# Reshaping a minibinder for an actinomycete carrier domain

One serine stands out on this target, a carrier domain-containing protein from Actinomycetes. It sits in an Asp-Ser-Leu motif, where carrier domains typically receive their phosphopantetheine arm.

Target sequence: MSELAPGPDVRPVPEAGPVPEPDLRPRIRAALGGLLGTELDPAADALPLGGVHAGYDSLAVIDSVGEIERAFDVSIDLVDDDLRTTFASVAAIETLVRRKLADQAVLGTGF

Starting minibinder, 71 residues: PKKELKIRLKRVIRFFKKFYDVIKEKLKEYGEEFKRLAEFFKEMDMEEIEKMDDEEIEELLEMAKKLFDLL

Backbone model:
Amino acid sequence: MSELAPGPDVRPVPEAGPVPEPDLRPRIRAALGGLLGTELDPAADALPLGGVHAGYDSLAVIDSVGEIERAFDVSIDLVDDDLRTTFASVAAIETLVRRKLADQAVLGTGF
Amino acid sequence: PKKELKIRLKRVIRFFKKFYDVIKEKLKEYGEEFKRLAEFFKEMDMEEIEKMDDEEIEELLEMAKKLFDLL
């Protein structure tokens, strides 16, 4: 006779989650780098872009909104998305994009 | 360069066209002149941009920047 042995509880979380891409930051850096004309350092991902790059002004934020929408096929909304915070850094943009992609996955479940 | 200025202004115009209703609401505290400026950008025809010289485009971009800073 043999017991049912429960497997070790080391199951990784390879979930089919709402995020379609495992690493969004390289794509975000590429999009912003193209607009700013420079390569973005991954070590600065959490730092304010306006503090690191003199060219990241209000017009650059507008440019970035359009490019992020195109690159990730998401729709940005000024009602709930305060651009001063959501576009302040690469890390903030990643959080916004992951939220938008998760929202789209939820909406795609109904018919 | 001149192509980049026109491309930038077109992006600004698309932004104001897309978000006008929200922008209008955010601007109502600041006076009617700011709402009119946002409406001017929203109503701008992309073909008009192609006819502008660099100095005119730079002036419009600066006004858009000031308007965006209120949002």

That serine, Ser58, began a helical stretch of the target bearing hydrophobic Leu59 and Ile62 and acidic Asp63 and Glu69. Beside it ran a target loop containing Ile76, Asp77 and Leu78. The binder faced this surface with helices 1 and 4.

Each design was made from the template, meaning the best design up to that point. All structures, and all verdicts on whether binding rose, fell or held steady, came from computation rather than measurement.

## Design 1: K3R+F19E+D53T+K65A

The binder's Phe19, in helix 1, rested against target Ile76 and Leu78. Its Lys65, in helix 4, paired with target Asp57 and touched Leu59, while binder Lys3 and Asp53 had no lasting contacts.

Predicted affinity decreased, and the template stayed. Glu19 only grazed the target loop, Ala65 gave up the salt bridge, and Arg3 reached target Leu35. Placing a carboxylate near the target's Asp77 may have hurt, though four simultaneous substitutions blur the cause.

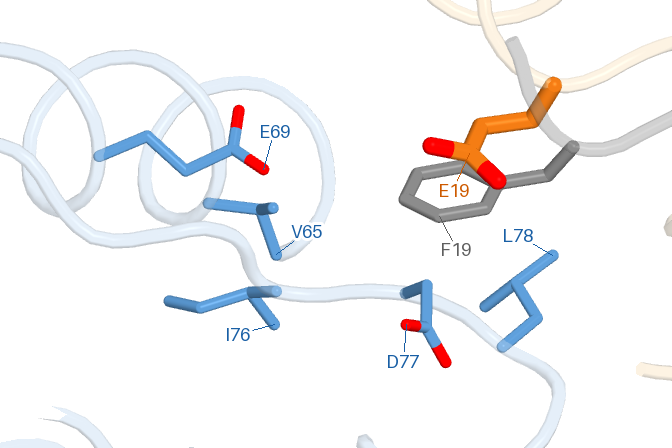
F19E near target Ile76, Asp77 and Leu78, with the old side chain gray, the new one orange and target residues blue. The close-ups each come from a single predicted structure, whose polar contacts are dashed; only those that persist from model to model count as bonds in the text.

## Design 2: R8K+K65A+F68I+L70I

On the binder, Arg8 formed salt bridges with target Asp57 and Asp63, and Lys65 with Asp57. Phe68 nestled among target Ser58, Val61, Ile62 and Leu83, while Leu70 skimmed target Arg84.

The ranking was essentially unchanged, so the template was retained. Lys8 and Ile70 had no stable partners, Ala65 made only faint contact, and Ile68 kept target Ser58 and Ile62. New contacts elsewhere, including binder Phe19 against target Val65, may have offset the losses.

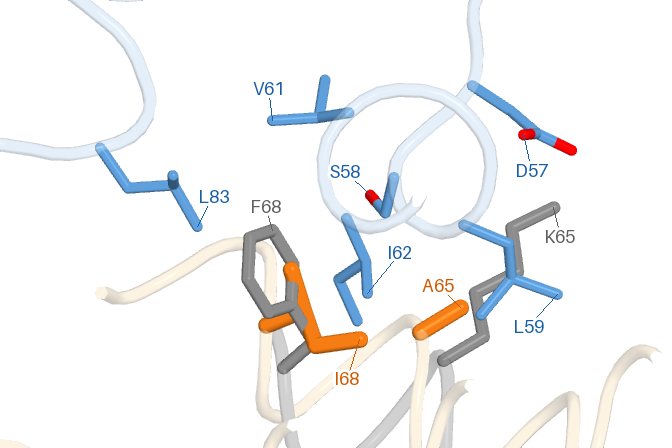
F68I and K65A beside target Asp57, Ser58, Leu59 and Ile62.

## Design 3: F15Y+F19W

Two aromatic residues in binder helix 1 were enlarged. Phe15 had lain against target Ile62, Leu78 and Leu83, and Phe19 against Ile76 and Leu78.

This design ranked worse and was dropped. Tyr15 no longer met target Leu83, and Trp19 traded target Ile76 for Asp77. An extra hydroxyl in hydrophobic surroundings, or the bulkier indole, could have disturbed the fit.

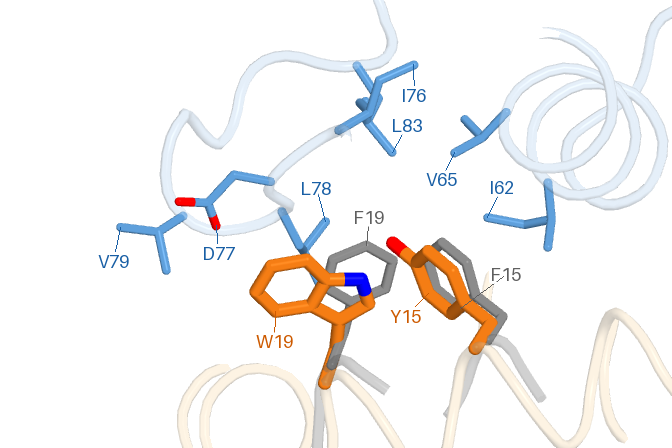
F19W and F15Y with target Ile62, Ile76, Asp77, Leu78 and Leu83.

## Design 4: F19N+I23A

Both substitutions removed hydrophobic bulk opposite the target loop, where binder Phe19 touched Ile76 and Leu78, and binder Ile23 touched Leu78.

Predicted affinity increased, making this the template. Asn19 lay against target Asp77 and Leu78 and hydrogen-bonded to the Leu78 backbone. The binder's Lys18 also gained hydrogen bonds to target Ser75 and the Ile76 backbone. Loops often leave backbone groups available for pairing, and the smaller side chains plausibly gave the binder access to them.

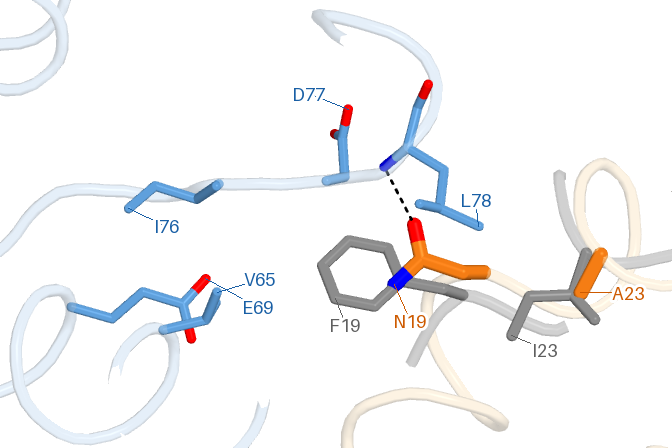
F19N and I23A facing target Ile76, Asp77 and Leu78.

## Design 5: K18N+L61F

The binder's Lys18 now paired with target Glu69, hydrogen-bonded to Ser75 and Ile76, and leaned on Asp77. In helix 4, Leu61 touched target Leu59.

The predicted effect was negative, and neither substitution was kept. Phe61 still met target Leu59, but Asn18 held none of the lysine's partners. A short, neutral amide probably lacked both the reach and the charge.

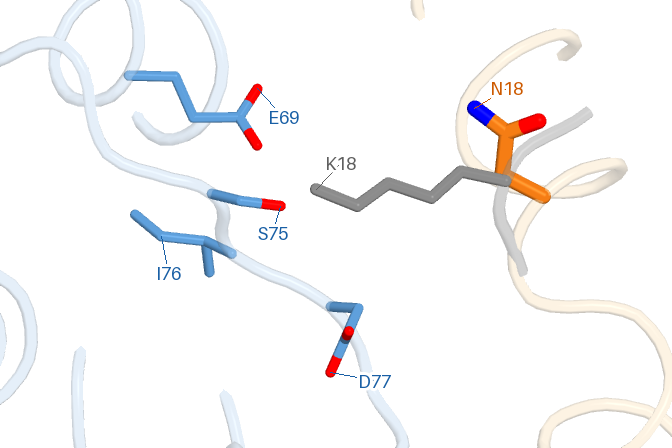
K18N opposite target Glu69, Ser75, Ile76 and Asp77.

## Design 6: K18N+L71V

Asparagine again replaced the lysine linking the binder to target Glu69 and the loop. Valine replaced the binder's terminal Leu71, which brushed target Leu78 and Arg84.

The pair ranked far worse than the template. Asn18 again found no lasting partner, and Val71 merely grazed target Leu78. The shared substitution pointed to the value of Lys18, although the contacts did not explain the steeper fall.

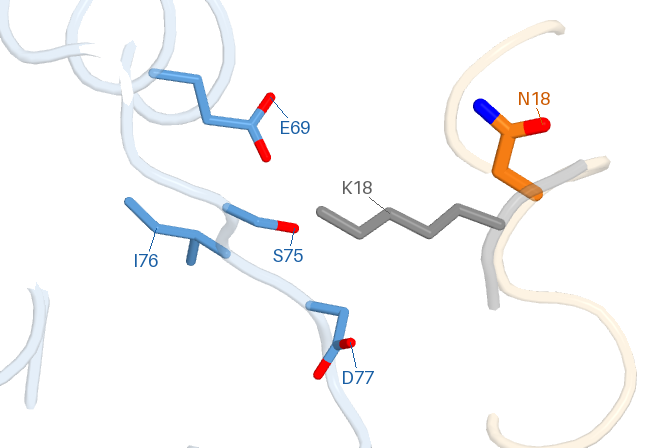
K18N with target Glu69 and loop residues Ser75 to Asp77.

## Design 7: R11N+K26R

In binder helix 1, Arg11 made salt bridges with target Asp63 and Glu67. Lys26, farther along, had no persistent contact.

The result was expected to be a stronger binder and became the template. Asn11 hydrogen-bonded to target Asp63, Arg26 bonded to the backbone of target Leu78, and binder Val22 regained contact with target Val79. Another hold on the loop, a more compact residue at position 11, or both apparently outweighed the lost salt bridges, which often contribute little when exposed to water.

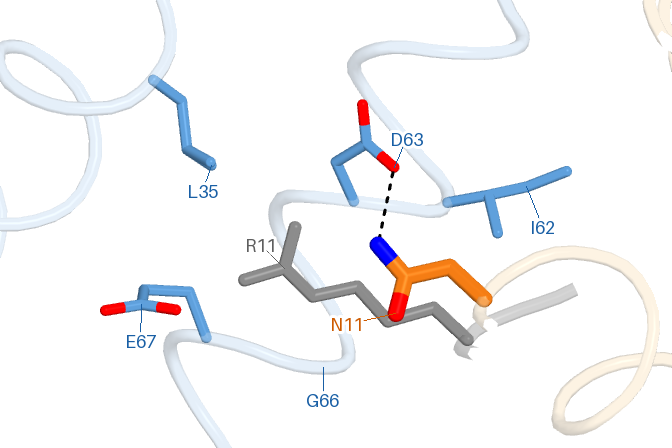
R11N near target Ile62, Asp63, Gly66 and Glu67.

## Design 8: A23S+D69T

Binder Ala23 had no firm contact in this template. Asp69, in helix 4, hydrogen-bonded to target Ser58 and made a backbone hydrogen bond with target Arg84.

The design was inferior by the score and was set aside. Thr69 preserved the backbone bond but lost the one to the target serine, while Ser23 brushed target Leu78. Losing a carboxylate well suited to accepting a hydrogen bond from a hydroxyl was a plausible cost.

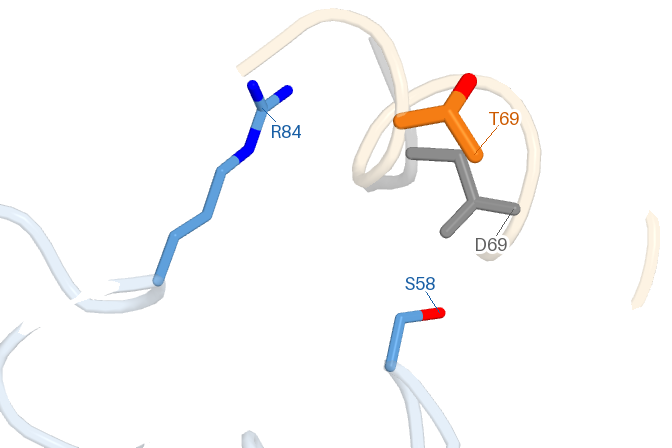
D69T beside target Ser58 and Arg84.

## Design 9: F15D+K18R+F68H+D69Y

Four binder interface residues changed together. Phe15 and Phe68 both touched target Ile62, Lys18 engaged target Glu69 and the loop, and Asp69 bonded to target Ser58.

Predicted affinity decreased sharply, leaving the template in place. The binder could not be positioned reliably, so its new contacts were unknown. Replacing two phenylalanines with polar residues probably weakened the hydrophobic center, but no substitution could be singled out.

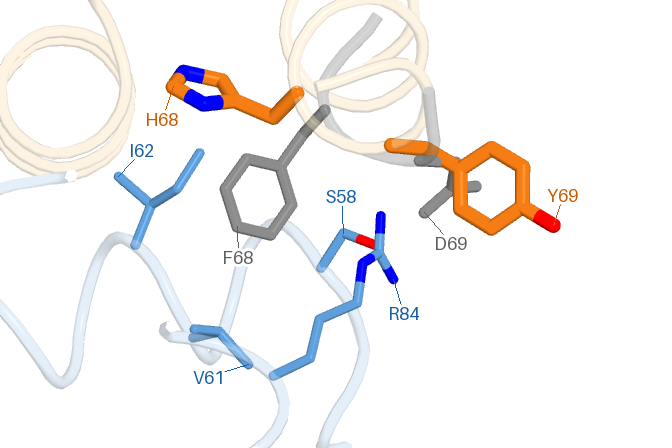
F68H and D69Y laid onto the template's pose, near target Ser58, Val61, Ile62 and Arg84.

## Design 10: R8K+N11Y

These binder positions shared target Asp63, Arg8 through a salt bridge and Asn11 through a hydrogen bond. Arg8 also lay against target Leu59.

The predicted effect was strongly negative, and the pair was discarded. Lys8 kept the salt bridge, while Tyr11 spread over target Asp63, Gly66 and Glu67, hydrogen-bonding to the last. R8K had been tolerated within design 2, so suspicion fell on the bulky tyrosine, despite its added contacts.

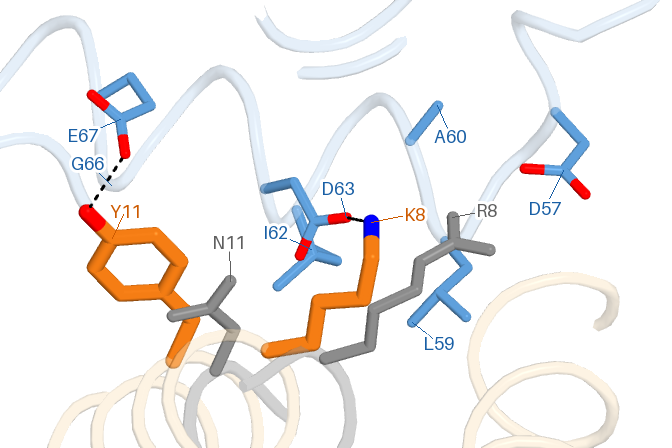
N11Y and R8K along target Leu59, Asp63, Gly66 and Glu67.

## Design 11: D21P+L37N+L60Y+K65A

Of these binder residues, only Lys65 consistently touched the target, at Asp57 and Leu59. Asp21, Leu37 and Leu60 sat in binder helices 1, 2 and 4, respectively.

This combination ranked better, and all four substitutions entered the template. Ala65 still met target Leu59, the other three remained out of contact, and binder Leu71 settled against target Leu78. The salt bridge to target Asp57 appeared dispensable, but the contacts offered no clear reason for the gain, especially as proline usually strains a helix.

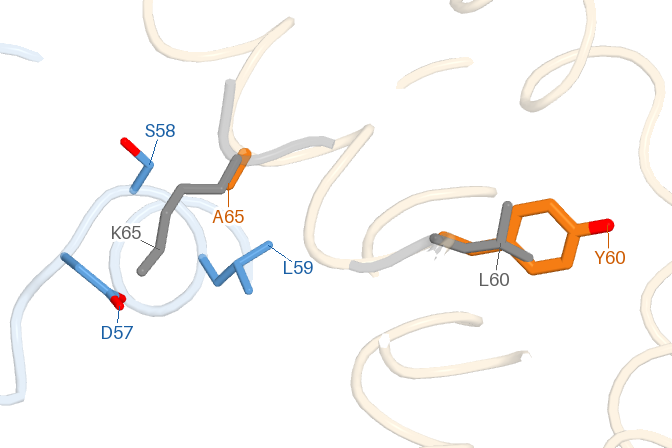
K65A and L60Y with target Asp57, Ser58 and Leu59.

## Design 12: K18R+A23V+I57L+L67I

Binder Lys18 bonded to target Glu69, Ser75 and Ile76, and Ala23 lightly touched target Leu78. The binder's Ile57 and Leu67, in helix 4, made no regular contact.

A much weaker binder was predicted, so the template stood. Arg18 kept most of the lysine's partners but lost target Ser75, and Val23 added no firm contact. The broad guanidinium group may have fitted less neatly than lysine's compact tip, though the other substitutions could also have contributed.

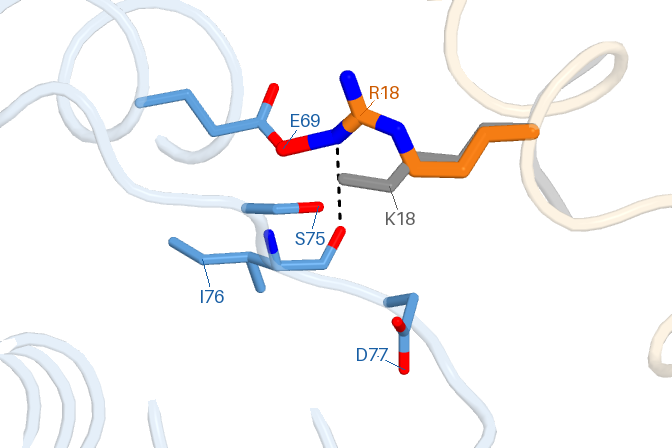
K18R among target Glu69, Ser75, Ile76 and Asp77.

## Design 13: F15I+A23L

The ring of binder Phe15 spanned target Ile62, Leu78 and Leu83, whereas Ala23 just reached target Leu78.

The design was far inferior by the score and was not kept. Ile15 left those partners for target Val65. Leu23 pressed against target Leu78, while the hydrogen bonds from binder Asn11 to target Asp63 and from binder Arg26 to the loop disappeared. Losing the ring, crowding the loop, or both may have shifted helix 1.

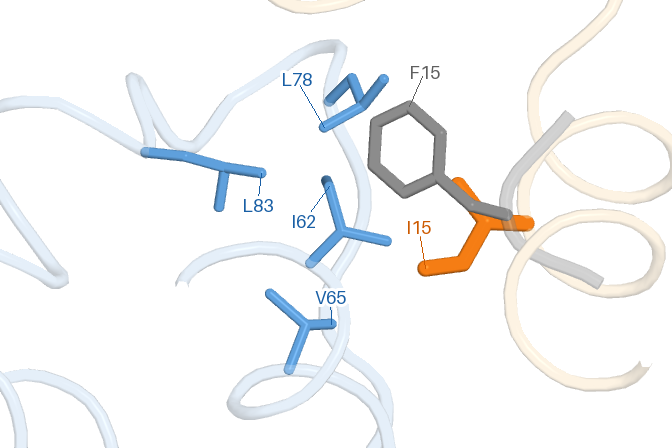
F15I amid target Ile62, Val65, Leu78 and Leu83.

## Design 14: P1S+R26M+R36E+E39K

Binder Arg26 hydrogen-bonded to the backbone of target Leu78. The binder's Pro1, along with Arg36 and Glu39 in helix 2, had no sustained target contact.

Predicted affinity decreased, and the template was unchanged. Met26 only skimmed target Leu78, and the other three stayed unengaged. Methionine's side chain cannot donate that hydrogen bond, which offered the simplest explanation.

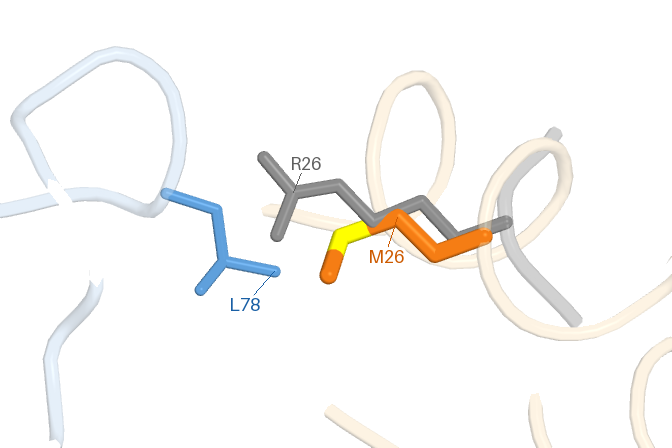
R26M next to target Leu78.

## Design 15: A23F+D69E

Both binder side chains grew. Ala23 had grazed target Leu78, and Asp69 had hydrogen-bonded to target Ser58.

The variant ranked much worse and was dropped. Glu69 lost the serine bond, Phe23 made only glancing contact with target Leu78, and binder Arg26 let go of the loop. Together with design 8, this suggested that position 69 needed aspartate's length as well as its charge, although bulk at position 23 could also explain the fall.

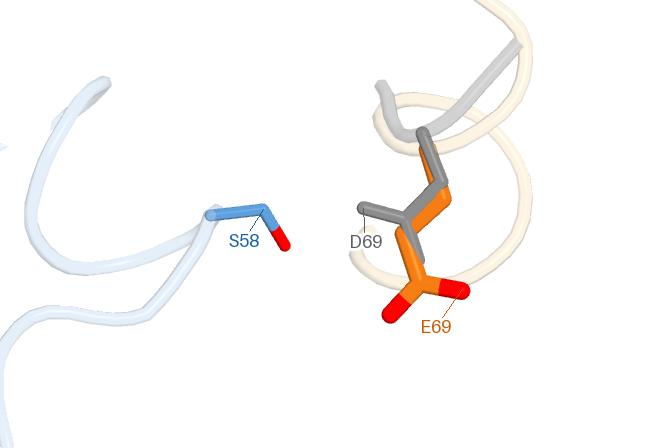
D69E beside target Ser58.

## Design 16: N11R+V12I+V22L+A65L

Binder Asn11 hydrogen-bonded to target Asp63. The binder's Val12, Val22 and Ala65 touched target Ile62, Leu78 and Leu59, respectively.

Enlarging all four had a strongly negative predicted effect, and none was retained. Arg11 recovered its salt bridges to target Asp63 and Glu67, and the three hydrophobic replacements kept their partners. However, binder Arg26, Leu61 and Leu71 all lost contacts, as though the added bulk held the surfaces apart.

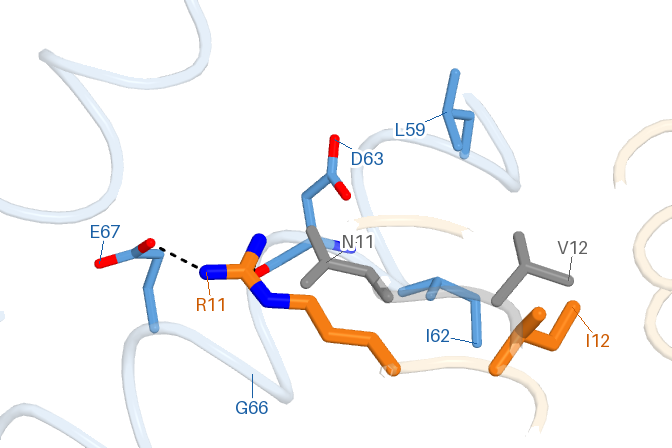
N11R and V12I facing target Ile62, Asp63, Gly66 and Glu67.

## Design 17: L61W+F68Y

In binder helix 4, Leu61 rested on target Leu59, and Phe68 sat among target Ser58, Val61, Ile62 and Leu83.

Predicted affinity decreased steeply, so the template remained. Trp61 still touched target Leu59, while Tyr68 lost target Leu83. As with Tyr15 earlier, a hydroxyl may have been unwelcome in this hydrophobic patch, though the tryptophan's size was another possible cause.

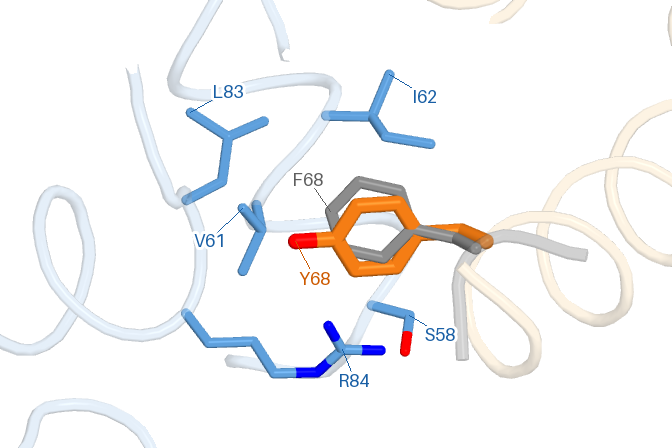
F68Y with target Ser58, Val61, Ile62 and Leu83.

## Design 18: D53T+A64G

Asp53 lay in a binder loop without a regular target partner, and Ala64, in helix 4, faintly touched target Leu59.

The design was superior by the score and became the template. Neither Thr53 nor Gly64 made a lasting target contact, so the interface did not explain the improvement.

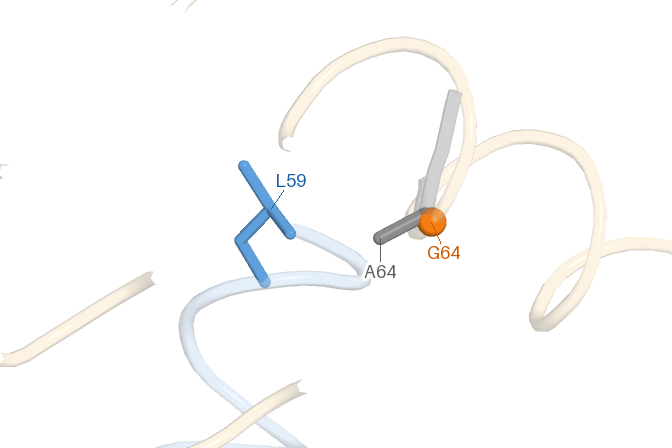
A64G near target Leu59.

## What this target wants from a binder

Design 18 was the best overall and ranked far better than the start, carrying R11N+F19N+D21P+I23A+K26R+L37N+D53T+L60Y+A64G+K65A. Its interface was modelled with confidence.

Final sequence: PKKELKIRLKNVIRFFKKNYPVAKERLKEYGEEFKRNAEFFKEMDMEEIEKMTDEEIEEYLEMGAKLFDLL

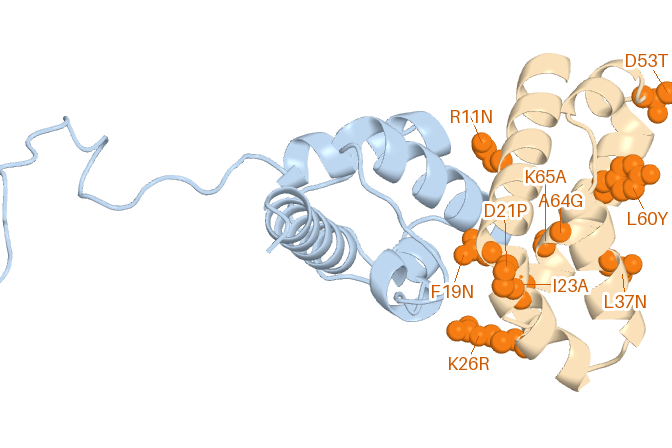
The final complex, with the target pale blue, the binder pale orange and side chains that differ from the start as orange spheres.

The predictions favored a hydrophobic center, with binder Phe15 and Phe68 against target Ile62 and Leu83. Modest aliphatic side chains surrounded it: binder Val12 on target Ile62, Val22 on target Leu78 and Val79, and Leu61 and Ala65 on target Leu59.

Around that center, they favored polar groups of suitable reach. Binder Lys18 joined target Glu69 to the loop, Asn19 and Arg26 bonded to the backbone of target Leu78, Arg8 and Asn11 shared target Asp63, and Asp69 met target Ser58.

Because substitutions came in groups, lessons about single positions remain inferences. Still, the rankings argued against replacing the binder's Phe15, Lys18 or Asp69, putting polar rings at position 68, or adding bulk at positions 11, 19, 23 and 61. Salt bridges to target Asp57 and Glu67 appeared expendable, while the best-ranked designs kept a small alanine at binder position 23 and their hydrogen bonds to the target loop.